Substitutions in a minibinder modelled against a Nocardia NIPSNAP family protein

Target, a NIPSNAP family protein (possibly one domain) from an unclassified Nocardia: MITCVVEYVIDPAEIDAFERFGRRWMDLVDRHGGTHHGYFLPSEGASDKAIALFSFASLSAYEQYRALFGVDPDFIEADRIRDESGCVLRYERTFMRPMLPDRDIN

Starting minibinder, 93 residues: MSEEQKELKKEIKEDFAEVKYEVFGVDEEEASAFVDVNILVSDEGEVRLFVDRYLPKKIRKKYSEKDFKKADEKFYKILDKYKDNFDNAYLIR

Predicted complex (target, then binder):
Amino acid sequence: MITCVVEYVIDPAEIDAFERFGRRWMDLVDRHGGTHHGYFLPSEGASDKAIALFSFASLSAYEQYRALFGVDPDFIEADRIRDESGCVLRYERTFMRPMLPDRDIN
Amino acid sequence: MSEEQKELKKEIKEDFAEVKYEVFGVDEEEASAFVDVNILVSDEGEVRLFVDRYLPKKIRKKYSEKDFKKADEKFYKILDKYKDNFDNAYLIR
């Protein structure tokens, strides 16, 4: 299992657009073989930082998800929200090995 | 990741940033900040390269599809330059 950590620098004036972008993207990850762990938005402290975390069972699963970018209409629409609003100024992806609390495996 | 893979990541990032400077007029320091490179290895030892060439709306709206096509041709030449260092590569937009 691999976890993608995305660190965003956002435009605080466009926080509502960023939230719409993030809501769509959580759904896209969950529908396309991943598990989204949530977006973490500014509350107290820096007003322009956000973090998103999501995981895939394998690199192959991540590659299949990645192949939908620019092709799948729902991915295109989510990208349009980000791009047209200008809510994301830059971002950086880090891939990490997850160490998560125990979950029911059965 | 080996020191060789860390240096490779830096070299690819710099090459992509230079293209952004040449085509989009983005300052090399600023262009480097917008290029994200990830090198991932499968359980079978296959090397995957992911390169993100994101441009914010403020910069992107200044350019035509011809400009982006020219940039893409240069980006693919960079991937070809490093083809012996990875098994698959992906350009993320």

The site on the target comprised a strand bearing Arg90, Tyr91, Glu92, Arg93 and Phe95, a helical face bearing Leu59, Tyr62, Glu63 and Arg66, and the stretch from Asp79 to Leu89. All structures and binding outcomes here were predictions, with no experimental measurement behind them. Each design was compared with the parent sequence, meaning the best one found up to that point.

In the F34Q+D36K+S42M+Y90K variant, predicted recognition of the target was far poorer than in the parent sequence. Binder Phe34 had rested against target Arg90, binder Asp36 had hydrogen-bonded to the backbone of target Arg93, and binder Tyr90 had lain against target Glu63. The variant could not be placed reliably on the target, and no single substitution could be blamed.

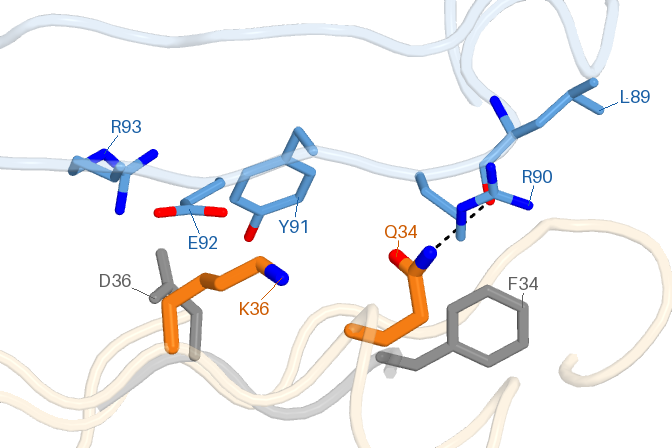
D36K and F34Q near target Arg90, Glu92 and Arg93, with old side chains gray, new ones orange and target residues blue. Throughout, dashed lines are the polar contacts of just the one model drawn; only those that persist from model to model count as bonds in the text.

Upon R48E, the complex was predicted to form less readily. Binder residue 48, on the second strand, still touched target Leu59 and Glu63, but its salt bridge to Glu63 gave way to two neighbouring negative charges, whose repulsion probably explained the decline.

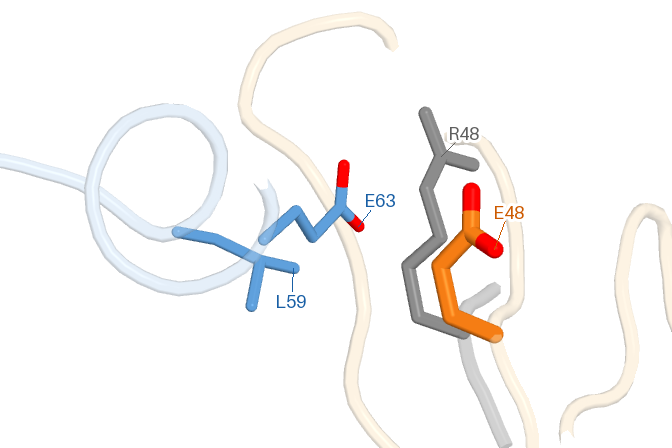
R48E beside target Leu59 and Glu63.

With F50Y, the modelled association deteriorated. Binder Phe50, on the same strand, had lain against target Leu59, Tyr62, Glu63 and Arg66. Tyrosine hydrogen-bonded to Glu63 but left Tyr62 and Arg66, and binder Tyr54 lost its hold on target Val88. The added hydroxyl may have suited this site poorly despite finding a partner.

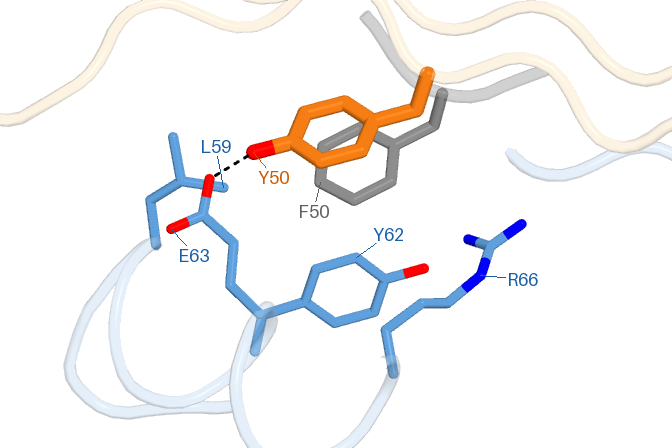
F50Y among target Leu59, Tyr62, Glu63 and Arg66.

N38A+D52V greatly weakened the predicted interaction. Binder Asn38, on the first strand, had hydrogen-bonded to the backbone of target Arg93, while binder Asp52, on the second, had formed a salt bridge with Arg93 and a hydrogen bond with target Tyr91. Neither nonpolar replacement could make such bonds, which plausibly explained why no dependable binding geometry emerged.

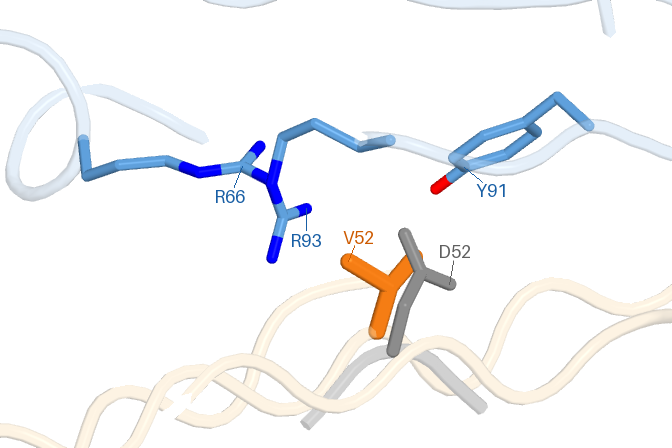
D52V near target Arg66, Tyr91 and Arg93.

In the F50W+K57R variant, computed recognition was about equal to that of the parent sequence, which was retained. Binder Trp50 kept target Glu63 and Arg66 but left Leu59 and Tyr62. Binder Arg57 lay against target Asp83 and Glu84 without the lysine's hydrogen bond to the Glu84 backbone. A new backbone hydrogen bond between binder Ala33 and target Tyr91 may have helped offset these losses.

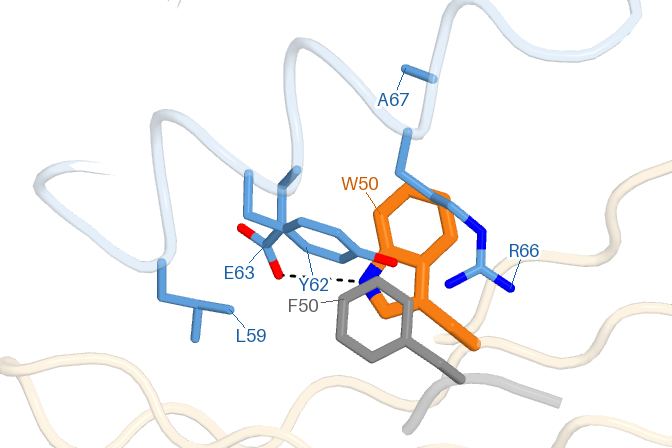
F50W near target Leu59, Tyr62, Glu63 and Arg66.

Upon I92D, the complex was predicted to form more readily, and this design became the parent sequence. Binder Ile92, in the terminal loop, had touched target Arg66 and Phe69. Aspartate kept only Phe69, but binder Asp52 gained a salt bridge to Arg66. The benefit may thus have been indirect, with Arg66 freed to pair with a neighbouring acid.

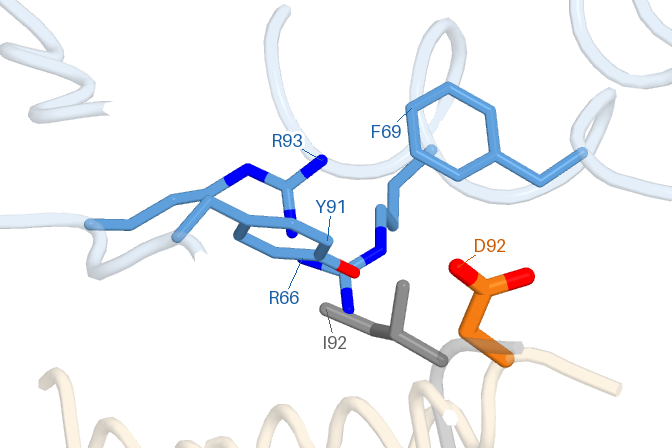
I92D near target Arg66, Phe69 and Arg93.

With N38D+Y90R, the modelled association deteriorated sharply. Binder Asp38 gained salt bridges to target Arg66 and Arg93, but both it and binder Asp36 lost their hydrogen bonds to the Arg93 backbone. Binder Arg90 touched target Ala67 in place of the tyrosine's contacts with Glu63 and Arg66. The new charge pairs apparently could not replace what was lost, although the substitutions were not tested separately.

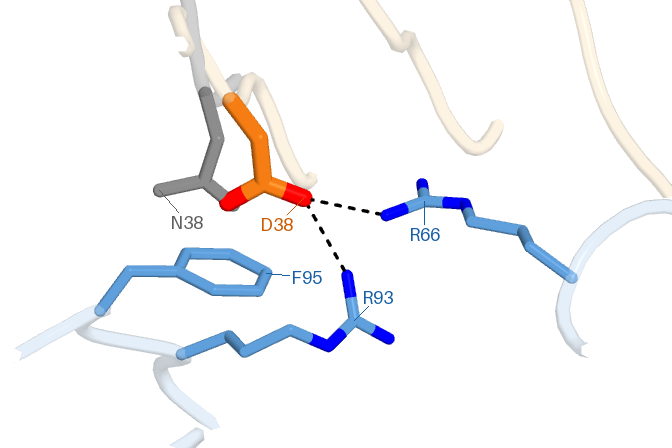
N38D near target Arg66, Arg93 and Phe95.

F34Y+D36N+R48H+Y54F strengthened the predicted interaction, and all four substitutions were carried forward. Binder Asn36 removed a negative charge beside target Glu92 and hydrogen-bonded to the backbones of both Tyr91 and Arg93, as an amide able to donate and accept can do. Binder Phe54, in a loop, gave up a hydrogen bond to the target Val88 backbone but lay along Val88, Leu89, Arg90 and Tyr91. Binder Tyr34 reached target Arg90, and binder His48 held target Glu63 by a hydrogen bond instead of a salt bridge. The gain could be credited only to the group.

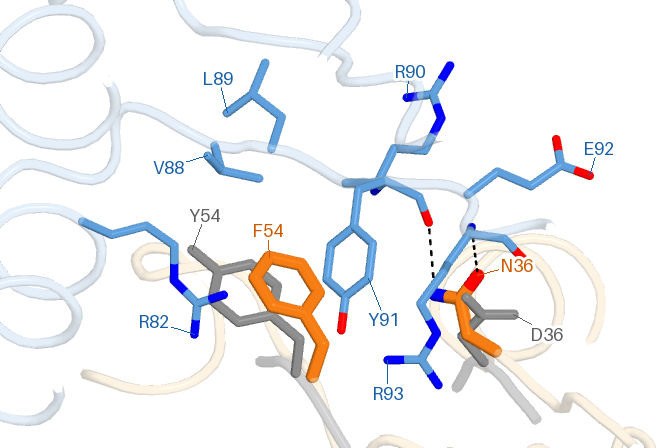
Y54F and D36N along target Val88 to Arg93.

In the H48V variant, predicted recognition roughly matched that of the parent sequence, and histidine was kept. Binder Val48 still touched target Leu59 and Glu63, while binder Asn88 took over hydrogen bonding to Glu63. Together with R48E, this suggested that position 48 tolerated a neutral side chain better than an acid.

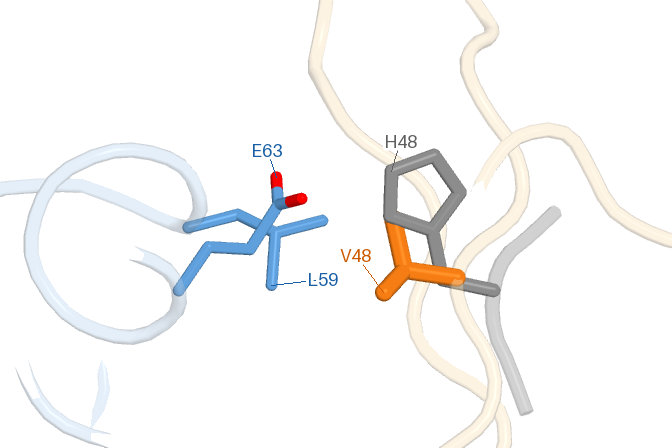
H48V beside target Leu59 and Glu63.

Upon Y34R+F50R+R60K+D92E, the complex was predicted to form much less readily. Binder Arg34 placed a positive charge next to target Arg90, and binder Arg50 paired with target Glu63 but left Leu59 and Arg66. Binder Lys60 traded a backbone hydrogen bond for a salt bridge at target Asp83, and binder Glu92 paired with target Arg66 and Arg93. Repulsion and the loss of aromatic packing may have outweighed the added salt bridges.

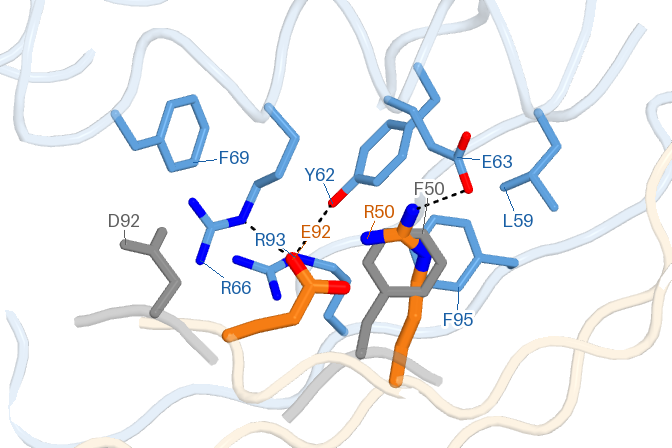
F50R and D92E near target Leu59, Glu63, Arg66 and Arg93.

With R53V+N85H, the modelled association deteriorated. Neither binder position touched the target consistently, before or after. Neighbouring binder Asp52 lost its hydrogen bond to target Tyr91, but H48V had shed the same bond without penalty, so the cause remained unclear.

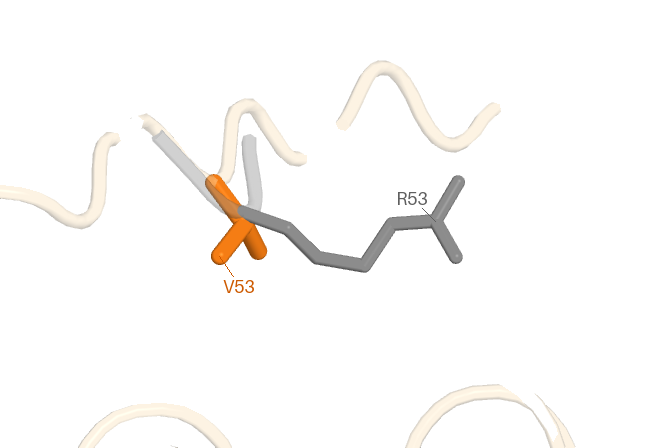
R53V, with no target residue close enough to be drawn.

P56M+K57S greatly weakened the predicted interaction. Binder Pro56 had rested on target Leu89, which methionine only grazed. Binder Ser57, in the third helix, bonded to the backbone of target Asp83 and gave up the lysine's contacts with Glu84 and Gly86. Binder Phe54 also left Leu89, suggesting that the rigid proline, the long lysine or both had helped to seat this loop.

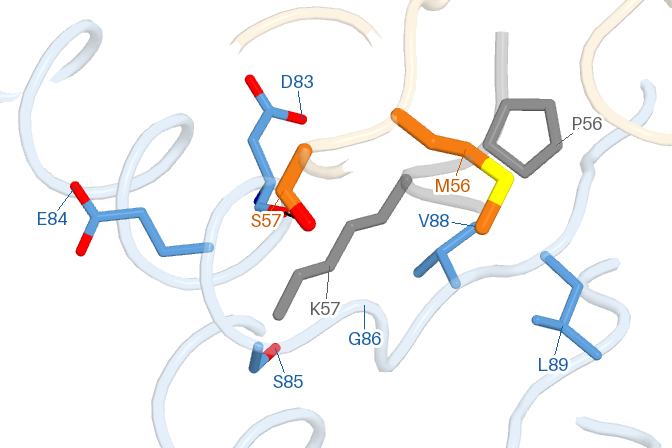
K57S and P56M near target Asp83, Glu84, Gly86 and Leu89.

In the A33L+Y76R variant, predicted recognition was improved, and this design became the parent sequence. Binder Ala33, in the second helix, had scarcely reached the target, whereas the longer leucine lay against target Arg90. Binder residue 76 made no lasting contact in either form. The backbone of binder Val51 gained a hydrogen bond to target Arg66, while binder Asp92 lost its contacts. The leucine offered the more direct explanation but was not tested alone.

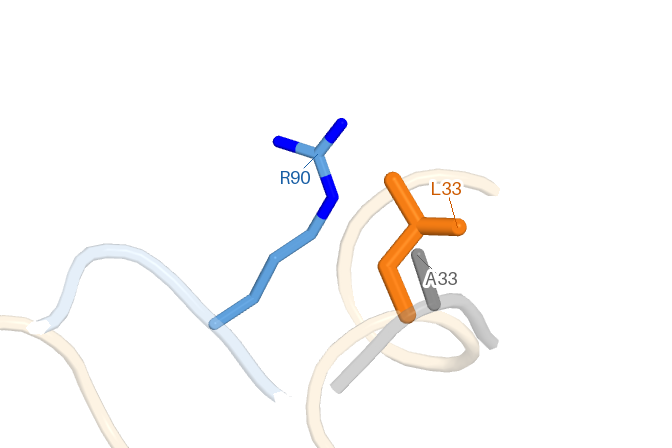
A33L beside target Arg90.

Upon Q5L+V26L, the complex was predicted to form less readily. Both binder positions, in the first helix and a loop respectively, lay away from the interface, and the contacts offered no explanation.

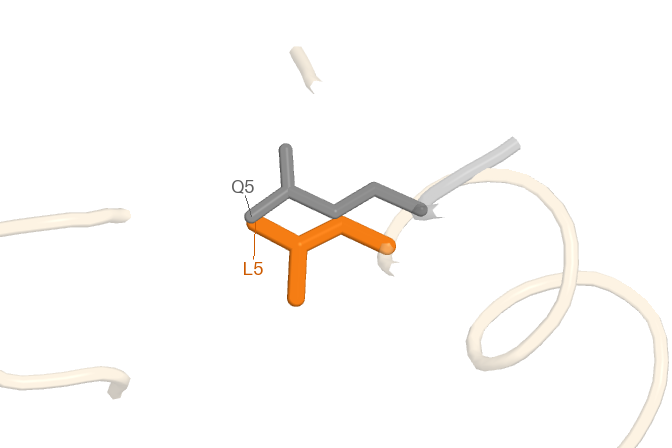
Q5L, with no target residue within drawing range.

With D27S+D80K, the modelled association held about level, and the parent sequence was retained. Neither binder position engaged the target directly. Binder Arg93 gained a salt bridge to target Asp83, without evident benefit.

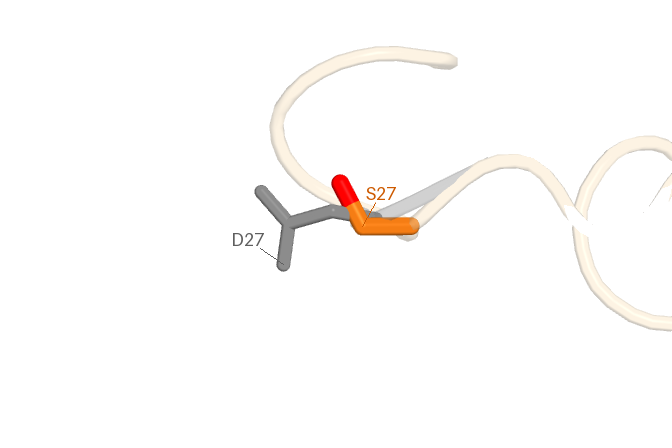
D27S, with no target residue near enough to show.

Y63F+N88S weakened the predicted interaction. Binder loop residue 63 stayed clear of the target, and binder Ser88, on the third strand, added a hydrogen bond to target Glu63. The contacts did not account for the decline.

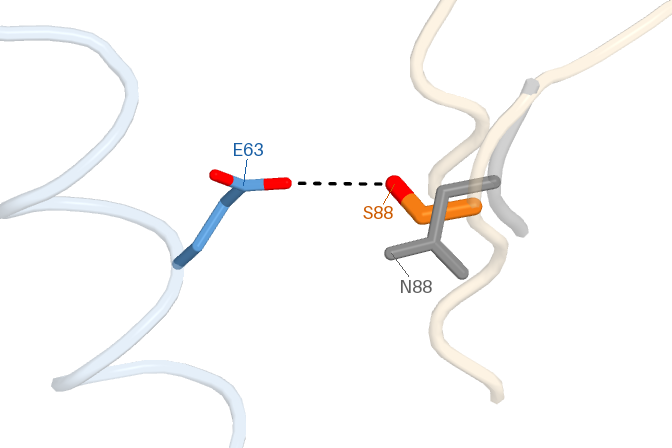
N88S beside target Glu63.

In the R93L variant, computed recognition was poorer than in the parent sequence. The binder's terminal Arg93 had formed a salt bridge with target Asp79, despite lying near target Arg82. Leucine touched only target Gly70, and binder Tyr90 lost its hydrogen bond to target Glu63. The charge pair had probably helped to anchor this end of the binder.

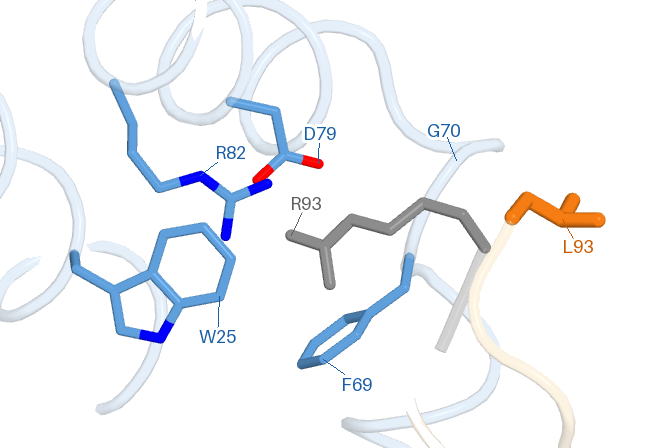
R93L near target Gly70, Asp79 and Arg82.

Upon V26L, the complex was predicted to form less readily. This binder loop position again made no lasting target contact, so an effect on the binder's own conformation was possible but unproven. The result showed that V26L could lower predicted binding without Q5L.

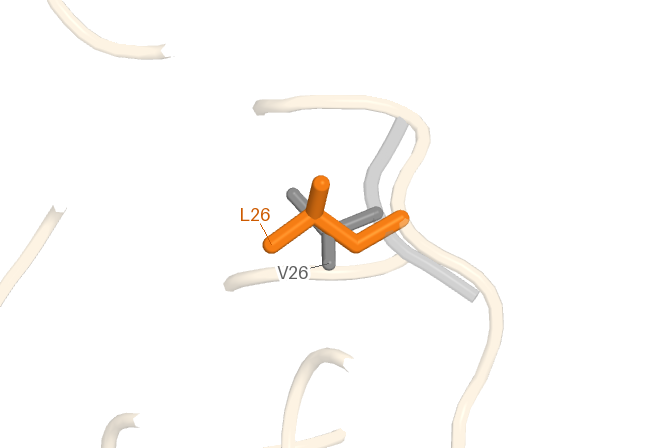
V26L, with no target residue close enough to appear.

The best design overall carried A33L+F34Y+D36N+R48H+Y54F+Y76R+I92D. Its interface was modelled with confidence, and its predicted binding was far better than that of the starting minibinder.

Final sequence: MSEEQKELKKEIKEDFAEVKYEVFGVDEEEASLYVNVNILVSDEGEVHLFVDRFLPKKIRKKYSEKDFKKADEKFRKILDKYKDNFDNAYLDR

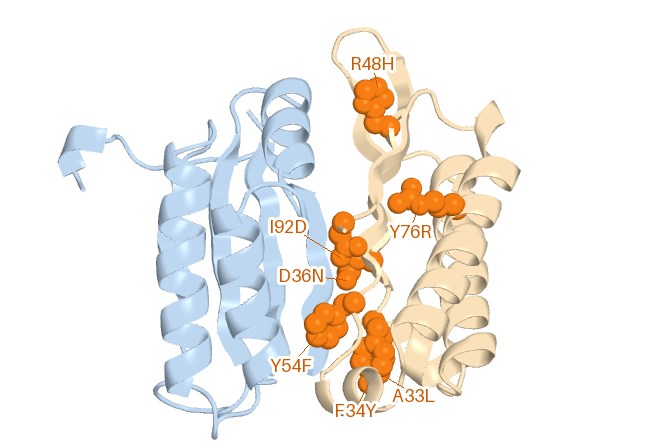
The final complex, with the target pale blue, the binder pale orange and side chains differing from the start as orange spheres.

Along the target strand, the predictions favored amides at binder positions 36 and 38 to bond with the backbone, and Asp52 to engage target Arg66, Tyr91 and Arg93. They favored bulky uncharged binder side chains at 33, 34 and 54 against target Val88 to Tyr91, with Pro56, Lys57 and Arg60 retained beside target Asp83 to Leu89. Much of this evidence came from grouped substitutions. On the target's helical face, they favored binder Phe50 over tyrosine, a non-acidic residue at 48 and retention of Tyr90 beside target Glu63. At the binder's terminus, aspartate was preferred to isoleucine at 92, and arginine to leucine at 93, opposite target Asp79.

The predictions disfavored like charges beside target Glu63 or Arg90, and designs that traded backbone hydrogen bonds or aromatic packing for extra salt bridges. They also argued against assuming that positions outside the interface, such as binder Val26, could be changed freely.